Reshaping a minibinder against a Helicobacter methyltransferase

Our target is ribosomal RNA small subunit methyltransferase G from an unclassified Helicobacter, possibly just one domain of it. The site is made largely of loops and is rich in lysine and arginine. Facing it are the second and third helices of a 70-residue minibinder.

Target sequence: MNKKFNIFCDELLKWNKIHNLTGYKSRDLIFENIEDSIYPLSFINDFKSAIDIGSGNGFPAILLAILKQDCKFYLTEPNNKKSAFLNHIAIKLELENVEIIKNRFEELPKFKVDLITSRALFKSDKLIDLSKDFLNNNGYFLFYKGSDEKNVYKKVGNRSYVYKSKGNLNG

Starting binder: QNEELIAAIKQLAEVLRVNSKNFSKEQLKEKISELKSLIEKFEDDGFEDDEIYDMLSDYSDLIDELERQL

Predicted starting complex, target first:
């Protein structure tokens, strides 16, 4: 068990009590979300940089950053409480490879990365349209979707993983 | 203004937070689908309103939790 995952879990539980960051009331549930977040590392290609859209309470990008410390992660989250937690946890875990950007994704100056991640409710087509210009030509989208998602790369229980190259986008 | 739609979303989310364990799997699927449908009406407009963006961000975690109960 990764020591940093335990710290993340303890801190999220503490912050949820104070700031009502709802949904994550138990250690078991948080660890299920940790495992869900890191599972794609078993099937995705190597990458050096990523942008995460709507990073929320750190799923998936904080958990990926813990395991991929040689990769740079840019977490976008405009919500004050959530971005404050992300900054706190990045410092607590000593994650030098994480930058939290307190802006809506569409407000960023365009720079290019290898991977775009998101676990937001937005439709995959919308996420692709908003973010494709931030992706290197050989880069990929990785989206964490629910059971209704079509054309998924992999499905595990009620989780669907969309994993698409920029070169395979249909307009 | 979408104040009525926002109020409906908040009401449904609160019912689900408080009562999710009291629903059958089929009832829970229906309520989750209803919540997703209401939220979907905002997905195409680019979420330019901070309150709407916060609402959708907060309810993403709720939907994930509820789907795990299925």
């Amino acid at each position: 068990m990764n020591k940093k995952f335990n710290i993340f879990c303890d801190e999220l539980l503490k912050w949820n009590k104070i700031h009502n960051l709802t949904g994550y009331k138990s250690r078991d549930l948080i660890f299920e979300n940790i495992e869900d977040s890191i599972y794609p590392l078993s099937f995705i290609n190597d990458f050096k940089s990523a942008i995460d859209i709507g990073s929320g309470n750190g799923f998936p990008a904080i958990l990926l950053a813990i395991l991929k410390q040689d990769c740079k992660f840019y977490l976008t989250e405009p919500n004050n409480k959530k971005s404050a937690f992300l900054n706190h946890i990045a410092i607590k875990l000593e994650l030098e490879n994480v930058e939290i950007i307190k802006n809506r994704f569409e407000e960023l100056p365009k720079f290019k990365v290898d991977l775009i991640t998101s676990r937001a409710l937005f439709k995959s087509d919308k996420l692709i349209d908003l973010s494709k210009d931030f992706l290197n030509n050989n880069g990929y989208f990785l989206f964490y979707k629910g059971s209704d998602e079509k054309n998924v790369y992999k499905k595990v229980g009620n989780r669907s993983y969309v994993y698409k190259s920029k070169g395979n986008l249909n307009g | 203004q979408n104040e009525e739609l926002i109020a409906a979303i908040k009401q449904l989310a609160e019912v689900l937070r408080v009562n999710s364990k009291n629903f059958s799997k089929e009832q829970l699927k229906e309520k989750i689908s209803e919540l997703k449908s209401l939220i979907e009406k905002f997905e195409d407009d680019g979420f330019e309103d901070d309150e709407i963006y916060d609402m959708l961000s907060d309810y993403s975690d709720l939907i994930d939790e509820l789907e795990r109960q299925l």

Every structure and effect we discuss comes from computation rather than measurement. Each variant is built on the best design so far, the template, and compared with it. Substitutions are always in the binder, while three-letter names belong to the target unless marked otherwise.

1. We change aspartate 54 to glutamate and leucine 70 to valine. The aspartate, in helix 3, hydrogen-bonds to Asn79, while the terminal leucine grazes Asn158. Predicted affinity holds level, and the template stays. Glutamate keeps the same bond and valine finds no lasting partner, so the site seems to tolerate the longer acid.

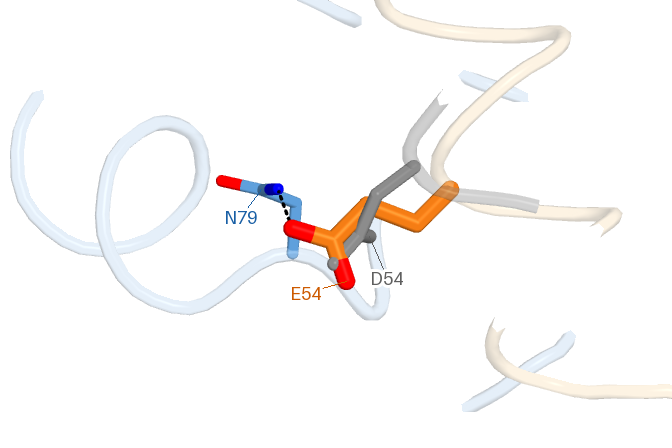
Aspartate 54 to glutamate beside Asn79, with the old side chain gray, the new one orange and target residues blue. Dashes in these pictures mark polar contacts in a single prediction; the description keeps to bonds found in a majority of the models.

2. In helix 3, we take leucine 56 to phenylalanine and serine 57 to glutamine. Leucine only brushes Leu121 and Phe122, and serine hydrogen-bonds to Lys82. The calculation favors the pair, which becomes the template. The new ring packs against Phe122 and glutamine bonds to Glu77. Greater reach probably helps, though we cannot divide the credit.

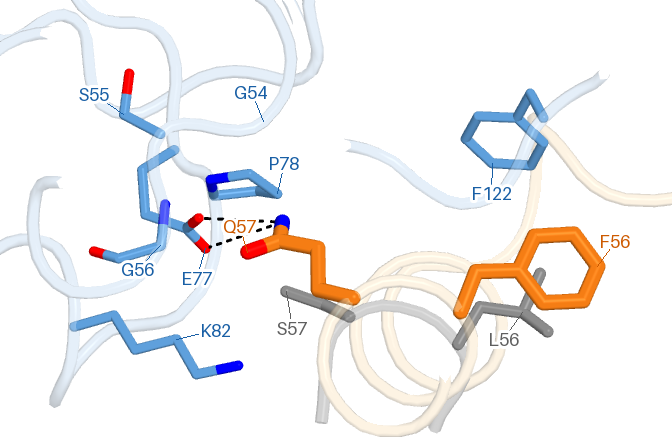
Leucine 56 to phenylalanine and serine 57 to glutamine, with Glu77, Lys82 and Phe122.

3. Next come isoleucine 39 to valine and arginine 68 to aspartate. The isoleucine, in helix 2, rests on Leu121. The arginine, late in helix 3, bonds to Asn33 but lies near the positive Arg119 and Arg159. This variant is predicted to bind more weakly and is dropped. Valine still meets Leu121, but aspartate sits near Glu32, perhaps exchanging one repulsion for another.

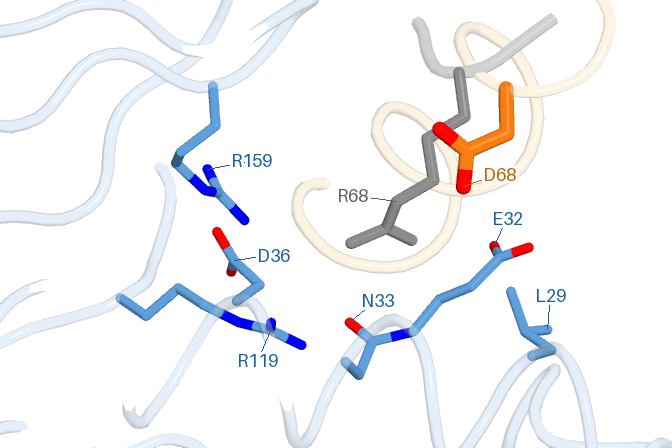
Arginine 68 to aspartate, with Glu32, Asn33, Arg119 and Arg159.

4. We change glutamate 40 to tyrosine in helix 2, where the acid lies against Lys123 in a salt bridge. Predicted affinity rises, and tyrosine joins the template. It packs on both Leu121 and Lys123 and hydrogen-bonds to the Leu121 backbone. Covering this loop is apparently worth more than the charge pair.

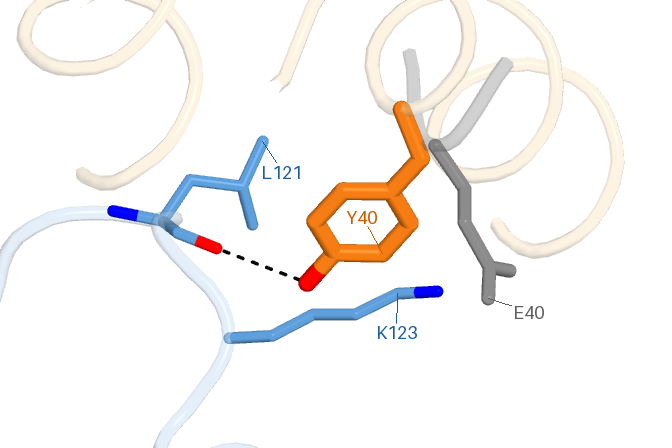
Glutamate 40 to tyrosine, with Leu121 and Lys123.

5. Now we try lysine 36 to histidine and phenylalanine 56 to leucine. The lysine, in helix 2, pairs with Asp148, and the ring lies on Leu121 and Phe122. Together they are expected to hurt, so we keep the template. Histidine has no stable contact, leucine retains only Phe122, and binder Tyr40 leaves Leu121. The lost salt bridge or the thinner packing could be responsible.

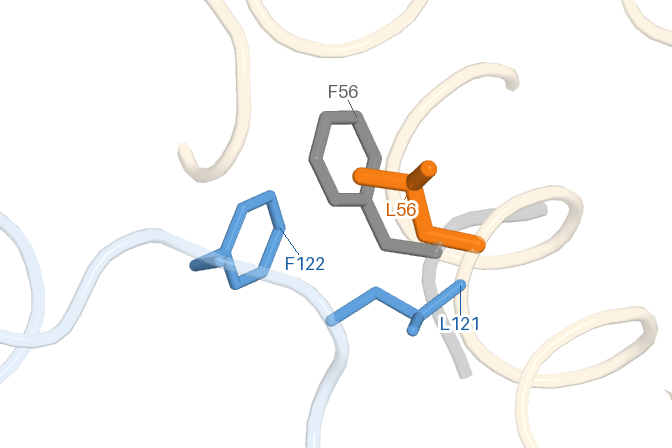
Phenylalanine 56 to leucine, with Leu121 and Phe122.

6. At the start of helix 3, we change aspartate 50 to asparagine, where the acid forms a salt bridge with Arg104. The calculation shows no clear preference, and aspartate remains. Asparagine hydrogen-bonds to the same arginine, suggesting that a neutral polar partner suffices.

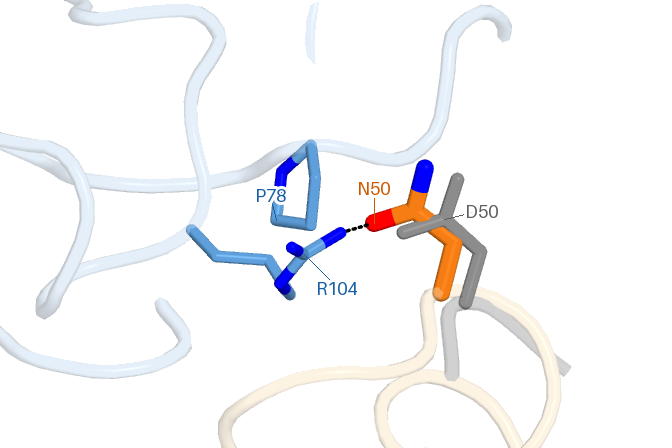
Aspartate 50 to asparagine, with Pro78 and Arg104.

7. We lengthen aspartate 44 to glutamate at the end of helix 2, where it pairs with Lys126. Predicted binding is essentially unchanged, as is the template. Glutamate hardly reaches the lysine, so this salt bridge may contribute little.

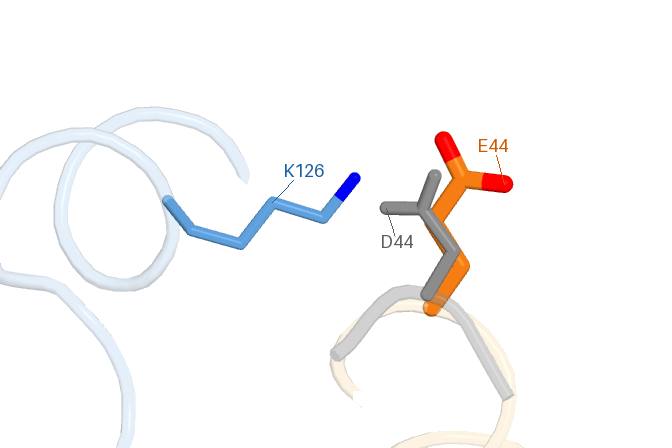
Aspartate 44 to glutamate, beside Lys126.

8. This variant combines isoleucine 39 to valine with serine 60 to alanine. Both original residues touch Leu121, and the serine, in helix 3, also contacts Ala120 and bonds to the Leu121 backbone. The pair is predicted to improve binding, and we carry both forward. The packing survives, and binder Phe56 gains a backbone-to-backbone hydrogen bond with Leu121. Smaller side chains may let the loop settle closer, though neither is tested alone.

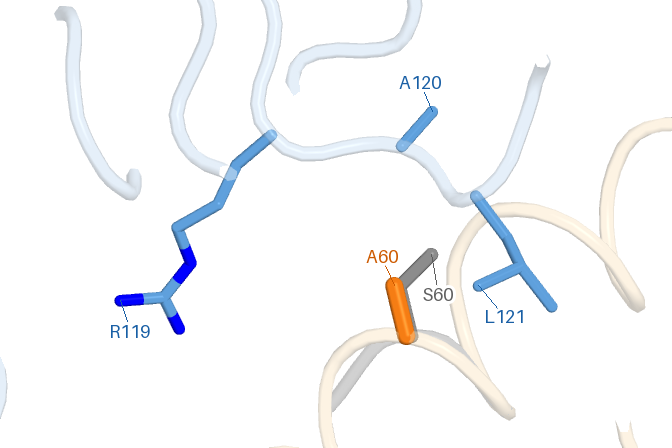
Serine 60 to alanine, with Arg119, Ala120 and Leu121.

9. We take leucine 12 to alanine and phenylalanine 47 to tyrosine. The leucine, in helix 1, has no regular target contact. The phenylalanine, in the loop between helices 2 and 3, packs against Glu106, Phe122, Lys126 and Leu130. Predicted affinity falls sharply, and we discard both. Tyrosine keeps most of those neighbors, losing Glu106, so the contacts explain little. The hydroxyl may fit poorly, or alanine may loosen the binder's fold.

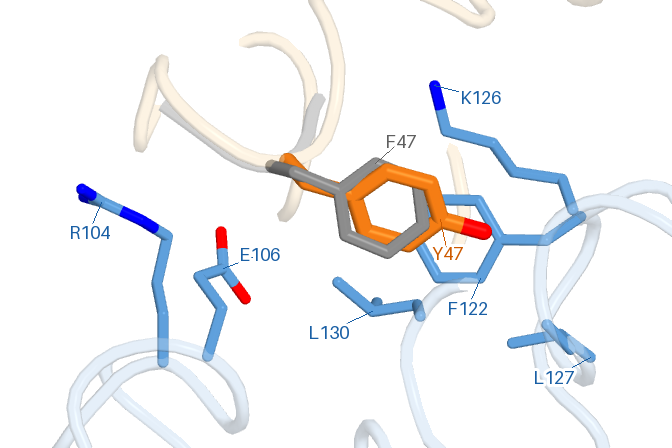
Phenylalanine 47 to tyrosine, with Arg104, Glu106, Phe122, Lys126 and Leu130.

10. Here we make aspartate 44 to tyrosine, aspartate 61 to glutamine and leucine 70 to lysine. The first acid pairs with Lys126. The second, in helix 3, pairs with Arg119 and bonds to Tyr24, while the leucine skims Asn158. The calculation strongly disfavors the set, and the template stands. Tyrosine rests on Lys126, glutamine hydrogen-bonds to Arg119, and lysine finds no partner. Losing two salt bridges on a basic surface is a plausible cause.

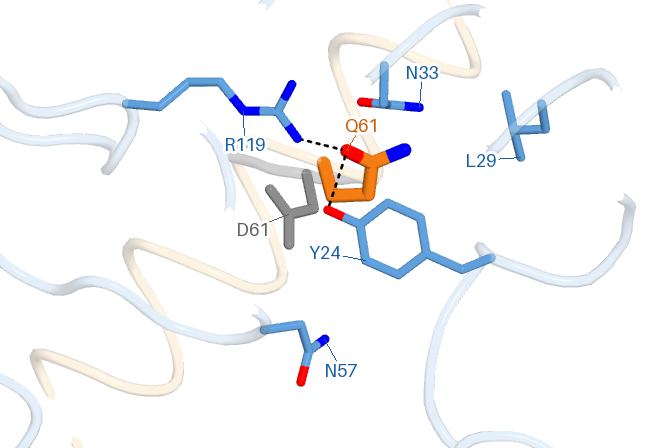
Aspartate 61 to glutamine, with Tyr24 and Arg119.

11. We try glutamate 48 to aspartate and arginine 68 to methionine. The loop glutamate lightly touches Arg104 and Glu106, and the arginine now forms a salt bridge with Glu32. These are predicted to impair binding, and neither is kept. Methionine touches Glu32 without pairing charges, and aspartate lies near the negative Glu106. Either electrostatic change might be costly.

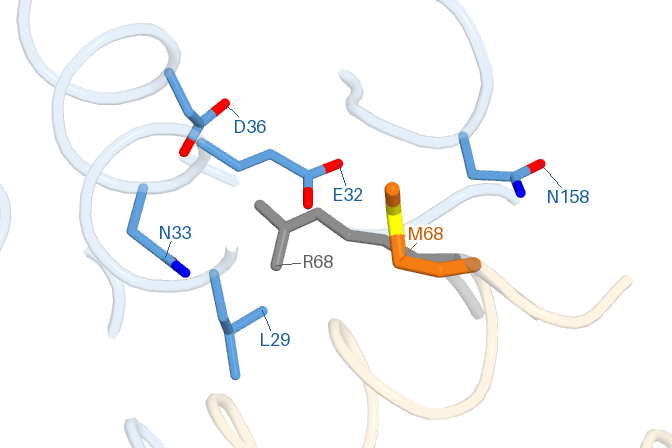
Arginine 68 to methionine, with Leu29, Glu32 and Asn33.

12. In helix 2, we change glutamate 43 to asparagine and aspartate 44 to threonine. Glutamate bonds to the Lys123 backbone and lies against Lys123 and Lys126, while aspartate pairs with Lys126. The variant is predicted to bind far more weakly, and we set it aside. Both the backbone bond and the salt bridge disappear. Since that bridge looked dispensable earlier, suspicion falls on asparagine's shorter reach.

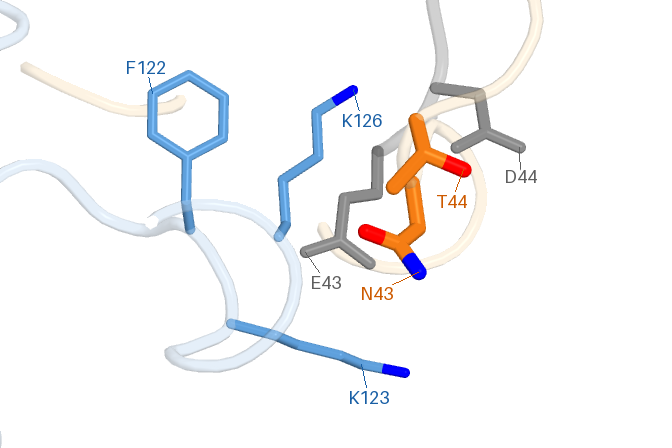
Glutamate 43 to asparagine and aspartate 44 to threonine, with Phe122, Lys123 and Lys126.

13. The single substitution here is lysine 36 to tyrosine, at the salt bridge with Asp148. It is expected to hurt, and lysine stays. The ring packs on Leu121 and Asp148, which in this template apparently does not repay the lost charge pair.

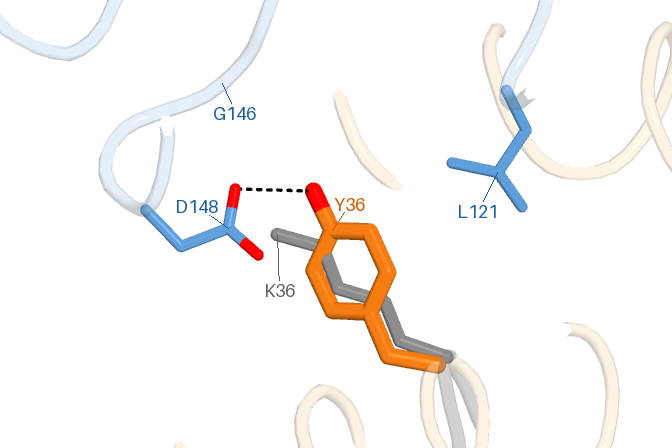
Lysine 36 to tyrosine, with Leu121, Gly146 and Asp148.

14. We change glutamate 48 to glutamine, at the loop position that grazes Arg104 and Glu106. Predicted affinity scarcely moves, and the template is retained. Glutamine is equally peripheral, so this charge seems unimportant.

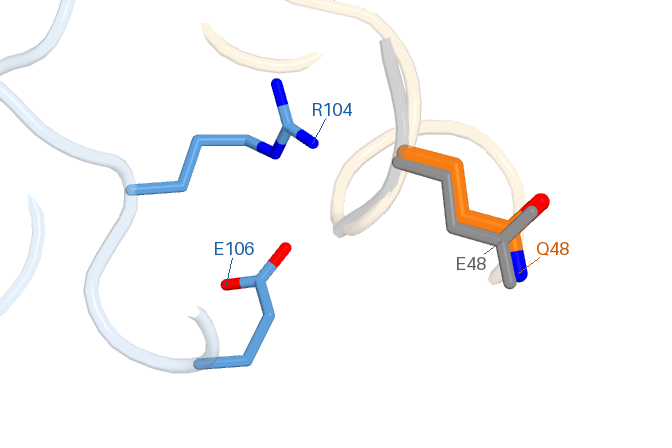
Glutamate 48 to glutamine, with Arg104 and Glu106.

15. Next are glycine 46 to tyrosine and phenylalanine 56 to valine. The loop glycine makes slight contact with Arg104 and Phe122, while the phenylalanine covers Leu121 and Phe122. The calculation disfavors this pair, and we leave it. Both new residues touch Phe122, but position 56 loses its packing and backbone bond with Leu121. This echoes the earlier leucine variant, although replacing a flexible glycine could also matter.

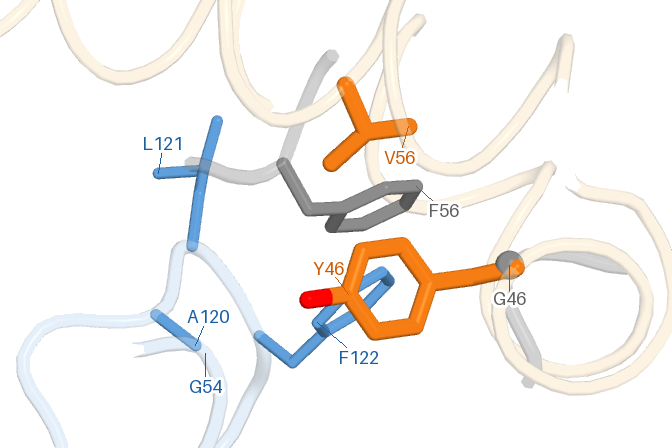
Glycine 46 to tyrosine and phenylalanine 56 to valine, with Leu121 and Phe122.

16. We combine valine 39 to alanine, tyrosine 40 to valine and aspartate 50 to asparagine. The first two residues lie on Leu121, the tyrosine also on Lys123, and the acid pairs with Arg104. Predicted affinity falls steeply, so the template stays. The model cannot place this binder reliably, leaving no contacts to interpret. Asparagine was tolerated before, which points toward the loss of bulk around Leu121.

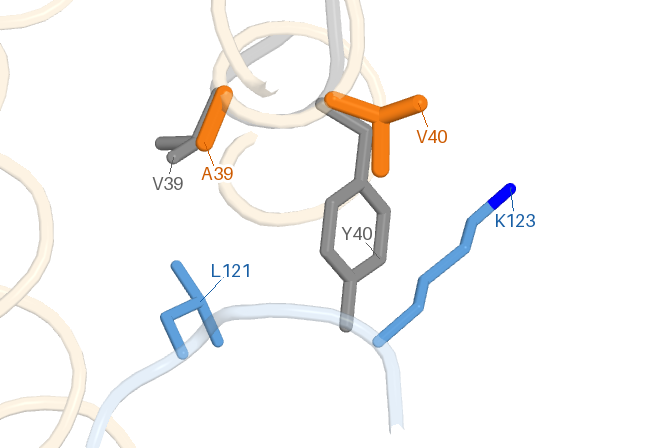
Valine 39 to alanine and tyrosine 40 to valine, with Leu121 and Lys123.

17. Now come phenylalanine 47 to asparagine, aspartate 61 to tryptophan and glutamate 67 to tyrosine. Phenylalanine sits among Glu106, Phe122, Lys126 and Leu130, and aspartate engages Tyr24 and Arg119. The glutamate, late in helix 3, bonds to Ser147 and Asn158. The set is predicted to impair binding severely and is dropped. Asparagine loses contact and tyrosine gives up Ser147. Tryptophan packs on Tyr24, Asn57, Phe59 and Arg119, but this apparently cannot offset the losses, including its predecessor's salt bridge.

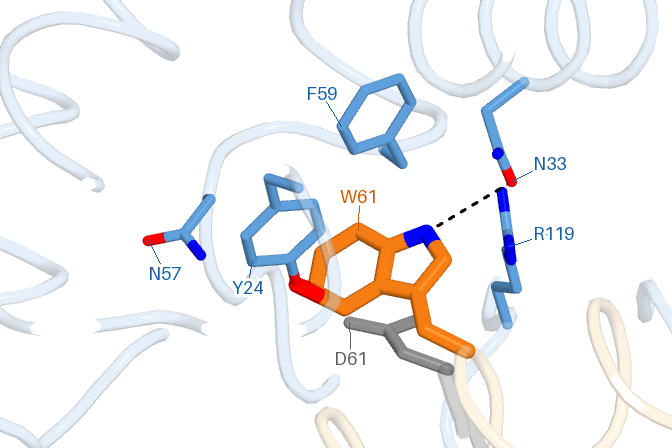
Aspartate 61 to tryptophan, with Tyr24, Asn57, Phe59 and Arg119.

18. We combine lysine 36 to tyrosine, glutamate 43 to glutamine and glutamine 69 to arginine. Lysine pairs with Asp148, glutamate bonds to the Lys123 backbone, and the glutamine, ending helix 3, has no fixed partner. This variant is predicted to bind more tightly and becomes the template. Tyrosine again packs on Leu121 and Asp148, and arginine stays free. The new glutamine touches Phe122 and bonds to the backbones of both Leu121 and Lys123, since an amide can donate as well as accept. As the tyrosine was disfavored alone, glutamine is the likeliest contributor, though it is not isolated.

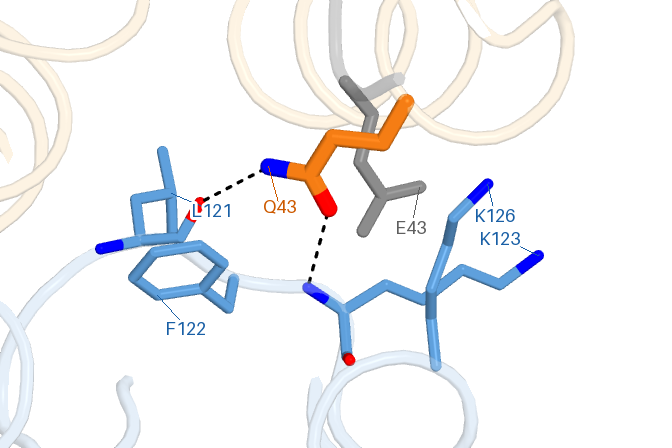
Glutamate 43 to glutamine, with Leu121, Phe122, Lys123 and Lys126.

That last variant is the best overall, with a confidently modelled interface and predicted binding far better than at the start.

Final binder: QNEELIAAIKQLAEVLRVNSKNFSKEQLKEKISELYSLVYKFQDDGFEDDEIYDMFQDYADLIDELERRL

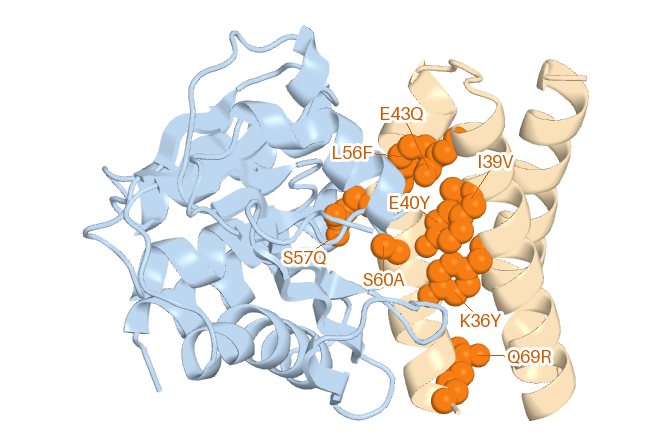
The final complex, with the target pale blue, the binder pale orange and the side chains that differ from the start as orange spheres.

So what does this target want? The predictions favor, above all, a close fit around its loop from Ala120 to Lys123. On the binder, that means aromatic rings at 40 and 56, compact valine and alanine at 39 and 60, and a polar side chain at 43, such as glutamine, long enough to reach the target's backbone. Binder Gln57 also bonds to this loop in the final model. Of the retained substitutions, only tyrosine 40 shows a predicted gain by itself.

Around that center, the favored designs keep binder Asp61 against Arg119, binder Glu67 against Ser147 and binder Arg68 against Glu32. Binder positions 48 and 50 accept neutral amides, and 44 and 54 accept a longer acid. The calculations argue against shrinking 40, 43 or 56, replacing the acid at 61 or the arginine at 68, and disturbing binder Phe47, although that evidence comes from combined substitutions. They also disfavor giving up the salt bridge of binder Lys36 with no accompanying change.